Substitutions in a nanobody against a Nocardia DUF1877 family protein

The target is a DUF1877 family protein from Nocardia, possibly a single domain of it: MGTVVSFKRVSDAQLAQIVADPDQYWEVIDDPDSAEPSGYLDKAWSGLSDLLMSSGTGINLIADGELIDGSEDLFYWSSALVQRTAEKLRDTSFATLAAHHENASADDELDYLHEYYDVLMKFFGSAATVGSAAVMSMG

The starting nanobody (VHH), numbered sequentially along its chain like the target, is: QVQLQESGGGLVQAGGSLRLSCAASGSDDSIELGGWYRQAPGKQREFVAISLNRRTSYAGSVKGRFTISRDNAKNTVYLQMNSLEPEDTAVYYCNVLLDNRLYWGQGTQVTVSA

Folding the sequences together gives this model.
């Protein structure tokens, strides 16, 4: 499995540029001086999606976003959706999620998922605090 | 290259059933994620159902009436639609995650008459 998922906060101006030409996404969001927390989930998105779907949180990383017209792999997350997601993540510990794992995975796999769950929580918490929307890329 | 073949759409009376299929060809790998979305005229494409690993999830409006399933031997994703209502009328699109890339079908029309 080589597919990775990444979230980036977007301003209204950035979103307008991405909607107008989704092929420019990486150029529009490129800001090496940004202080925003990383939204990069690596390949952990699949395992995290499974835990979130099985835990009753109501979070679905794949389905919650809205496909940006003209792209195949960019999904818009409104600021309202970001805020609701941040609330659910804040209220859900990784221990609670891990209890729903059908097979007790090796400690290395759970540690890997935990690391990226913390990334997800920090990204959404920060984005919600500033009232930002986000774009999820899957690639 | 991966190609998706959607089938099973058509015209049906309210209360009826349809089964949509989305068959992927051109890859030796199995589908990691399969999903169904729909788009009614003048509306945005909306989530219907998703299958990831061994889990499924549904939009609230179809829960209990629709069932997503997969046949990994045929690299095919299905949507069984029961108790259809006129509000289910839309173009239905499948997507699949295969070969580390997300592919979308071209859509199949489902029309539910009163």
């Amino acid at each position: 499995m080589g597919t990775v998922v990444s979230f980036k906060r977007v301003s209204d101006a950035q979103l307008a540029q991405i909607v107008a030409d989704p092929d420019q996404y990486w150029e529009v969001i490129d800001d090496p001086d940004s202080a925003e927390p990383s939204g990069y989930l690596d390949k952990a998105w699949s395992g995290l999606s499974d835990l979130l779907m099985s835990s009753g949180t109501g979070i679905n990383l794949i389905a919650d976003g809205e496909l940006i017209d003209g792209s195949e792999d960019l999904f818009y997350w409104s600021s309202a959706l970001v805020q609701r997601t941040a609330e659910k993540l804040r209220d859900t510990s990784f221990a609670t999620l891990a209890a729903h794992h059908e097979n007790a995975s090796a400690d290395d796999e759970l540690d890997y998922l935990h690391e990226y769950y913390d990334v997800l929580m920090k990204f959404f918490g920060s984005a919600a605090t500033v009232g930002s929307a986000a774009v999820m890329s899957m690639g | 290259q991966v190609q998706l073949q959607e089938s099973g759409g058509g015209l049906v009376q309210a209360g009826g059933s349809l089964r949509l299929s989305c068959a992927a060809s051109g890859s030796d790998d199995s589908i990691e994620l399969g999903g169904w979305y729909r788009q009614a005229p003048g509306k945005q494409r909306e989530f219907v159902a998703i299958s990831l690993n061994r889990r499924t999830s549904y939009a609230g409006s179809v829960k209990g009436r629709f069932t997503i399933s997969r046949d990994n031997a045929k690299n095919t994703v299905y949507l069984q639609m029961n108790s259809l209502e006129p509000e289910d009328t839309a173009v239905y699109y499948c997507n699949v995650l295969l070969d580390n890339r997300l592919y979308w079908g071209q859509g199949t029309q489902v029309t539910v008459s009163a």

Every structure and outcome here is computed by prediction, and none is measured in an assay.

Variant 1. It would seem that E32F leaves predicted affinity lower than that of the starting design, which serves as the reference until a variant improves on it. In CDR1 of the binder, E32 rests against the target's M1 and W45. An aromatic ring might seem a natural partner for these hydrophobic residues, but the variant cannot be placed reliably on the target. The site may favor the flexibility or charge of glutamate, and E32 stays.

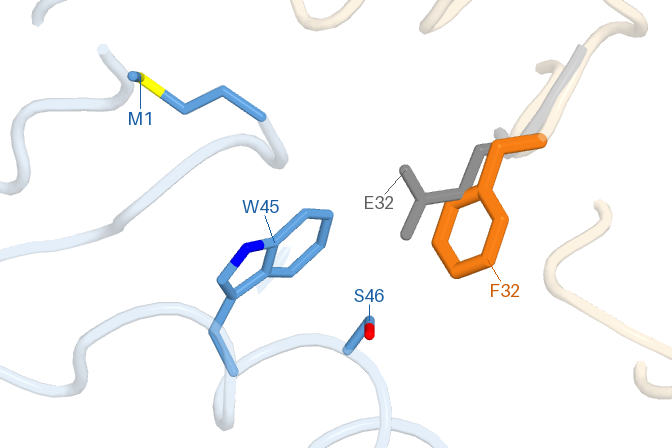
E32F near target M1, W45 and S46, with the old side chain gray, the new one orange and target residues blue. These views use one predicted model apiece and draw its polar contacts as dashes; the description keeps to bonds found in a majority of the models.

Variant 2. The sequence containing I50K is predicted to bind the target more loosely. The binder's I50, in CDR2, lies against I62 in a target loop. With lysine, the arrangement of the complex is uncertain. A likely reason is that a charged group gives up water on entering this nonpolar contact and finds no partner in return. I50 is retained.

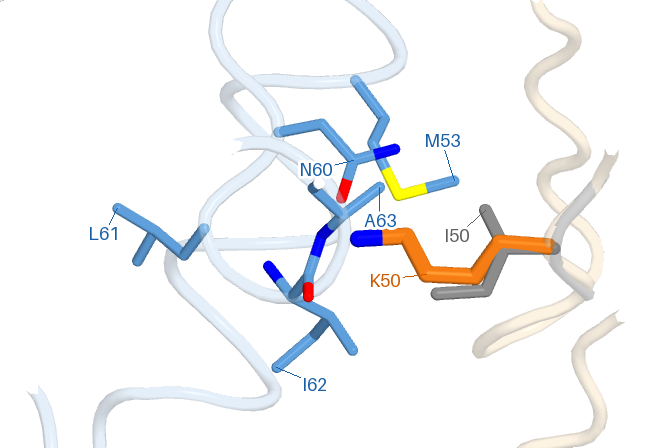
I50K laid onto the earlier design's pose, with target M53, N60, L61, I62 and A63.

Variant 3. For the R55T variant, the predicted binding affinity improves. In the reference, R55 of CDR2 forms a salt bridge with target D50 and touches S54. Threonine hydrogen bonds to D50 instead and contacts target M53, while the binder's N53 also comes to touch and hydrogen bond to D50. Binder E32 loses its contact with target M1, and binder S57 its hydrogen bond to target N60. The shorter side chain may let CDR2 settle closer to the helix bearing D50, outweighing the lost salt bridge. This variant becomes the reference.

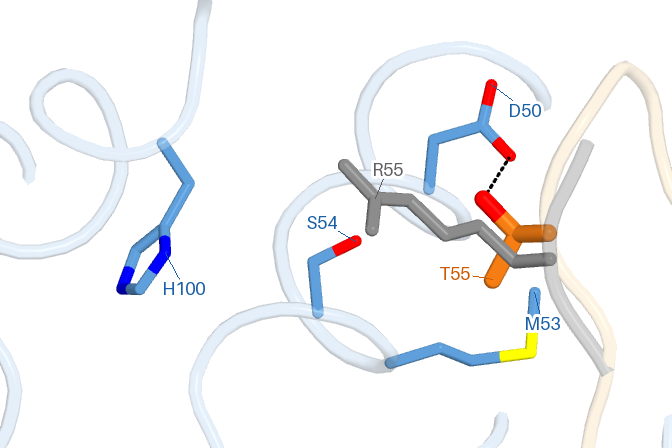
R55T with target D50, M53, S54 and H100.

Variant 4. L102I is predicted to hurt binding greatly. L102, in CDR3, sits against F75 and M138 on the target's strands, and the isoleucine variant has no dependable placement. The two side chains are isomers, but isoleucine branches closer to the backbone. This suggests that shape matters here as well as hydrophobicity. The reference keeps L102.

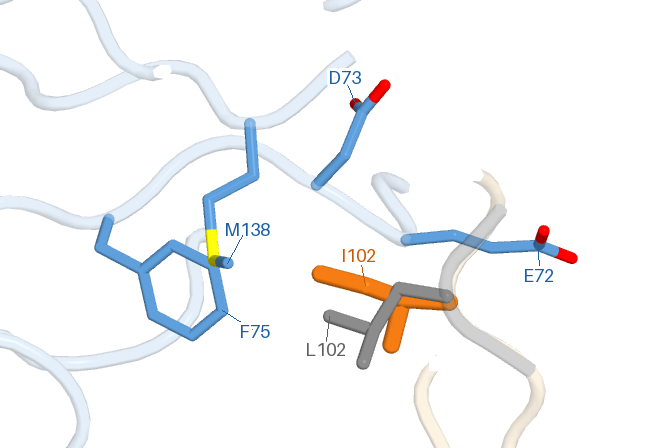
L102I with target E72, D73, F75 and M138.

Variant 5. It would seem that S57L leaves predicted affinity much lower. In the reference, S57 of CDR2 only grazes the target's M53 and N60. Leucine could in principle add hydrophobic contact with the methionine, yet no clear binding arrangement emerges. A lightly engaged serine may still occupy a space too tight or too polar for a larger hydrocarbon group. Serine stays.

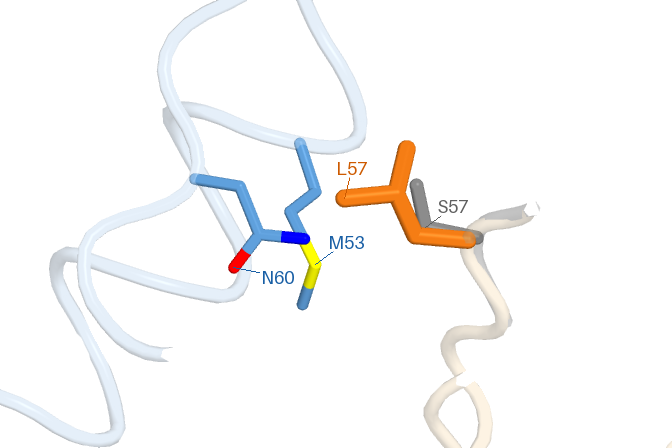
S57L laid onto the earlier design's pose, with target M53 and N60.

Variant 6. The sequence containing I50M is predicted to bind more tightly. Where isoleucine touches only target I62, methionine reaches both I62 and M53. The binder's framework residue R45 also gains contact with target L67, while binder N100 loses its backbone hydrogen bond to target T3. Methionine and lysine are both long and flexible, so their opposite outcomes suggest that reach helps here when the side chain is nonpolar. The reference now carries I50M + R55T.

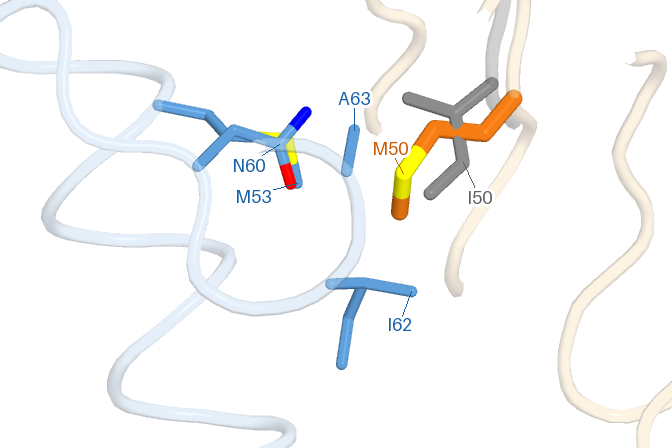
I50M with target M53, N60, I62 and A63.

Variant 7. For the L102F variant, the predicted binding affinity declines sharply. Leucine contacts both F75 and M138 of the target, whereas phenylalanine keeps only M138. The larger, flat ring apparently cannot fit against both at once. Together with L102I, this points to a site that suits the particular shape of leucine, which is kept.

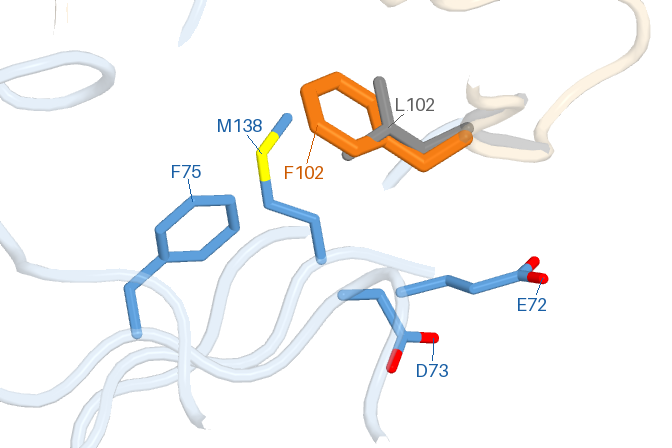
L102F with target E72, D73, F75 and M138.

Variant 8. S57Y is expected to hurt binding severely. In the current reference, the binder's S57 again hydrogen bonds to target N60. Tyrosine also has a hydroxyl, but holds it much farther from the backbone, and the modelled complex is uncertain. Since both a nonpolar and a hydroxyl-bearing replacement fare badly, their greater size is a plausible common cause. S57 remains.

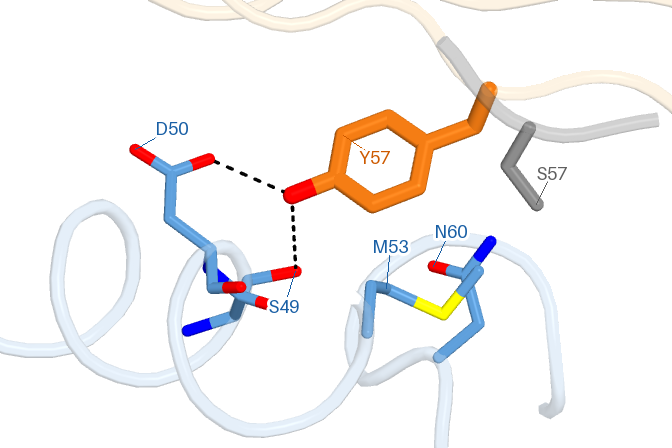
S57Y with target S49, D50, M53 and N60.

Variant 9. It would seem that E32R leaves predicted affinity far lower. The binder's E32 now contacts only target W45. Arginine can stack on tryptophan, but this variant yields no trustworthy structure of the complex. Added length or reversed charge could be responsible, although E32 has no salt bridge with the target to lose. The substitution is dropped.

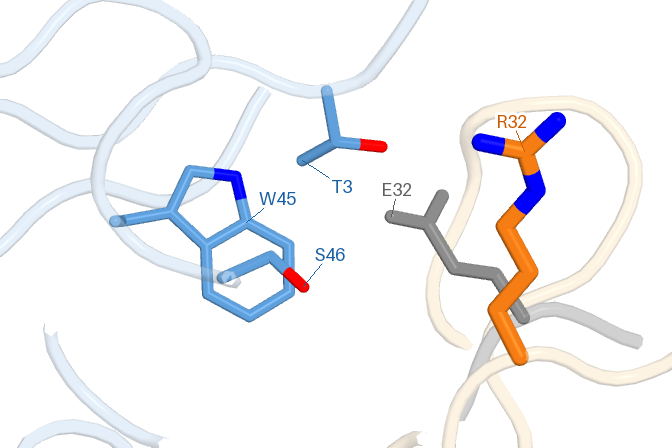
E32R with target T3, W45 and S46.

Variant 10. The sequence containing T55W is predicted to bind much more loosely. Threonine hydrogen bonds to target D50 and touches M53. Tryptophan lies across D50, M53 and S54 but lacks the hydrogen bond, and the binder's L52 loses contact with target M53. Covering more of the helix does not seem to repay these losses. Arginine and threonine both give D50 a polar partner, and the compact threonine, which does best of the three, is retained.

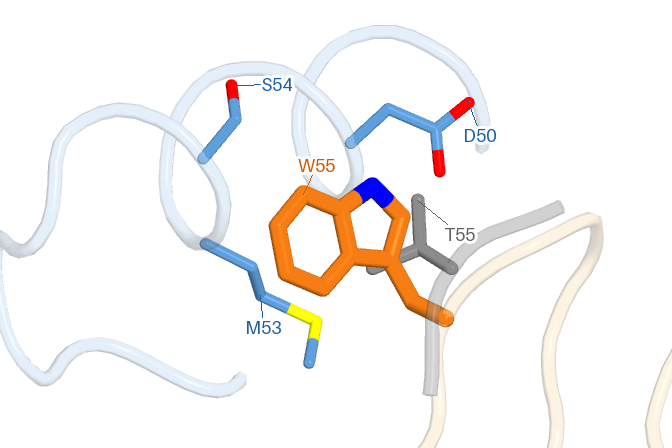
T55W with target D50, M53 and S54.

Variant 11. For the E32Y variant, the predicted binding affinity declines steeply. Tyrosine replaces the glutamate lying against target W45, and the binder's position again becomes unclear. Phenylalanine, arginine and tyrosine are all larger than glutamate and all remove its negative charge, so these variants cannot separate the two explanations. E32 stays.

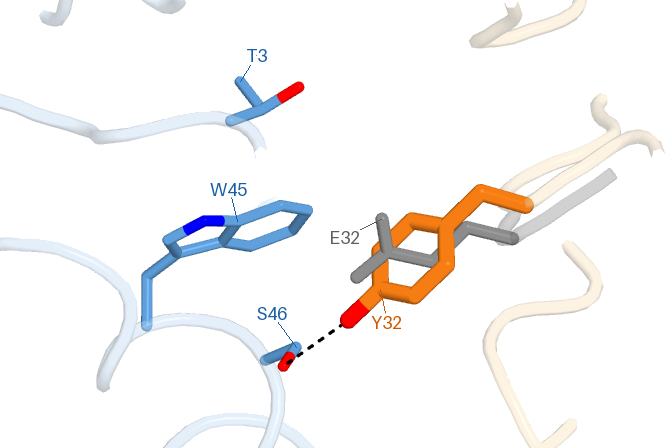
E32Y with target T3, W45 and S46.

Variant 12. L52I is predicted to hurt binding. In CDR2, L52 spans the target's helical residues W45 and M53, while isoleucine retains only W45. The binder's R45 also loses contact with target L67. Moving the branch toward the backbone probably leaves too little bulk at the tip to span both helical residues. The reference keeps L52.

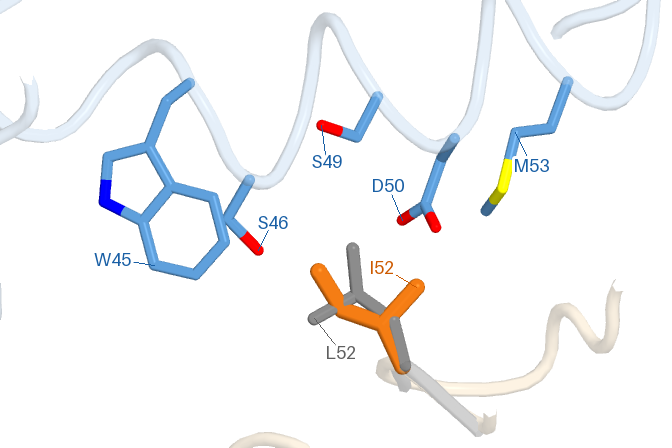
L52I with target W45, S46, S49, D50 and M53.

Variant 13. It would seem that L97M leaves predicted affinity much lower. L97, in CDR3, nestles against target T3 and W45, and with methionine the prediction settles on no reliable arrangement. The longer, unbranched chain may fill this space less well than leucine does. The benefit of methionine at binder position 50 does not transfer here, and L97 remains.

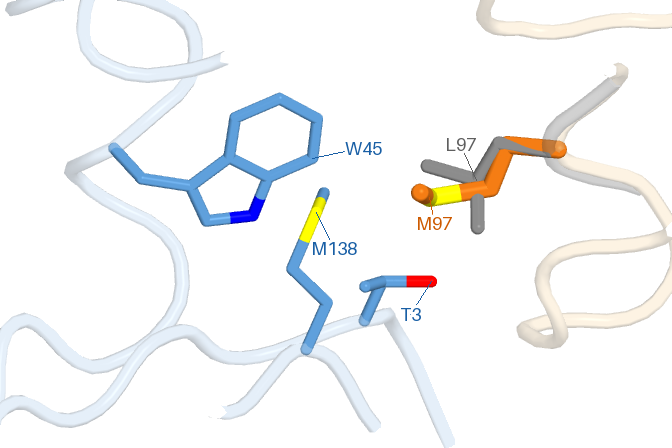
L97M with target T3, W45 and M138.

Variant 14. The sequence containing L97Y is predicted to bind far more loosely. Tyrosine keeps leucine's contact with target W45 but loses T3, and the surrounding interface shifts. The binder's E32 and L52 both leave W45, and its N53 loses a hydrogen bond to target S46. In exchange, binder L52 meets target S49 and D50, and binder Y37 hydrogen bonds to the backbone of target I62. The ring appears to disturb the group of side chains around W45, which the new contacts do not make up for. As with L97M, compact leucine seems the better fit and is kept.

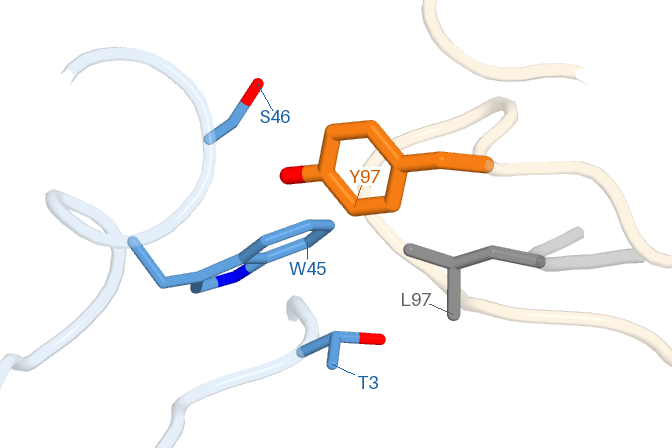
L97Y with target T3, W45 and S46.

Variant 15. For the Y103K variant, the predicted binding affinity improves greatly. Y103, in CDR3, has no consistent contact with the target, and lysine only brushes target E72. The binder's R45 loses its contact with target L67. These contacts do not explain so large a gain. Attraction between lysine and E72, or the acidic target more broadly, may contribute, as may a change in the conformation of CDR3. Y103K joins the reference.

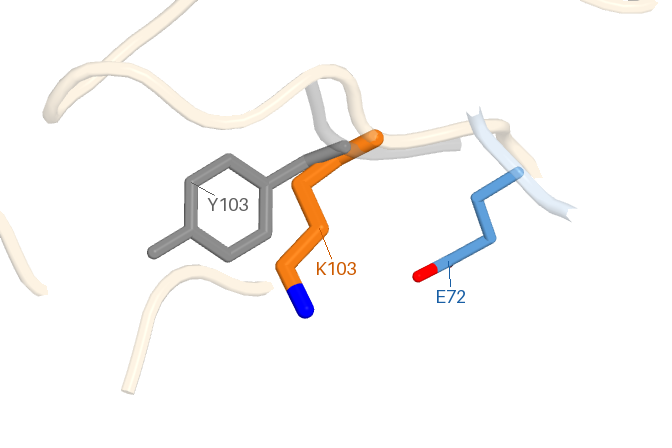
Y103K with target E72.

Variant 16. N100S seems not to matter for predicted binding. In CDR3, N100 lies against target G2, whereas serine makes only glancing contact with G2, T3 and G139. The position appears to accept either small polar residue, which suggests that the asparagine side chain contributes little. The reference keeps N100.

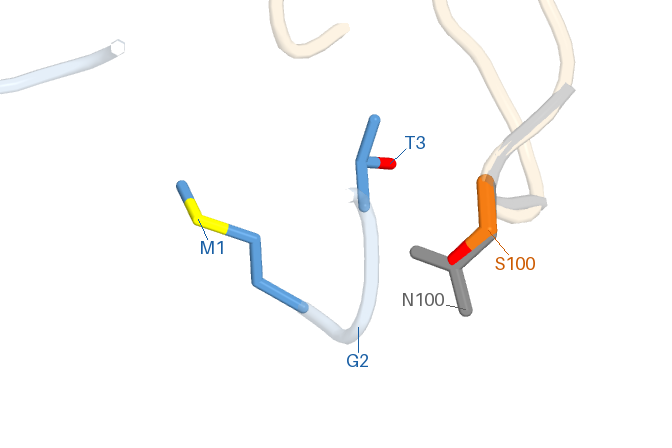
N100S with target M1, G2 and T3.

The best design is I50M + R55T + Y103K, which has a confidently modelled interface and is predicted to bind far better than the start: QVQLQESGGGLVQAGGSLRLSCAASGSDDSIELGGWYRQAPGKQREFVAMSLNRTTSYAGSVKGRFTISRDNAKNTVYLQMNSLEPEDTAVYYCNVLLDNRLKWGQGTQVTVSA

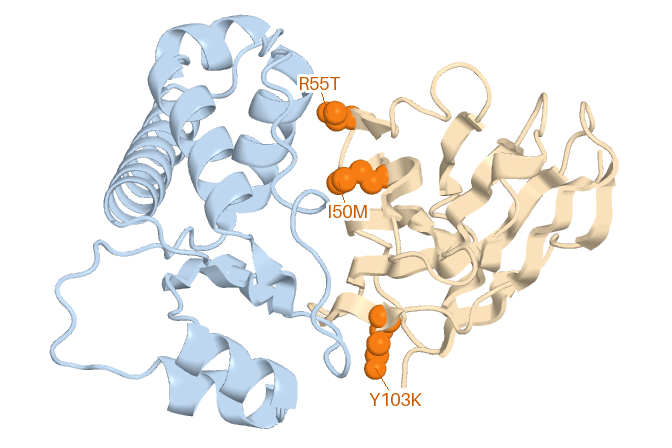
The whole final complex, with the target pale blue, the binder pale orange and the side chains that differ from the start as orange spheres.

The predictions favor a binder that covers the target's hydrophobic residues with closely fitting side chains. Target W45 is surrounded by the binder's E32, L33, L52 and L97. Target M53 and I62 are best spanned by a flexible, nonpolar methionine at binder position 50, and target F75 and M138 suit leucine at 102. In the binder's framework, F47 meets target A63, and W104 contacts target L67, E72 and F75 and hydrogen bonds to the E72 backbone. These two residues and L33 are not varied, so their importance is inferred from contacts alone.

At the polar positions, the predictions favor compact hydrogen-bonding side chains: binder T55 and N53 at target D50, and serine at 57 near target N60. Lysine is favored at binder position 103, near target E72, while position 100 accepts asparagine or serine. The changes to avoid are aromatic residues or arginine at 32, lysine at 50, tryptophan at 55 and bulky residues at 57. The leucines at 52, 97 and 102 are best left in place, since even conservative replacements lower predicted affinity.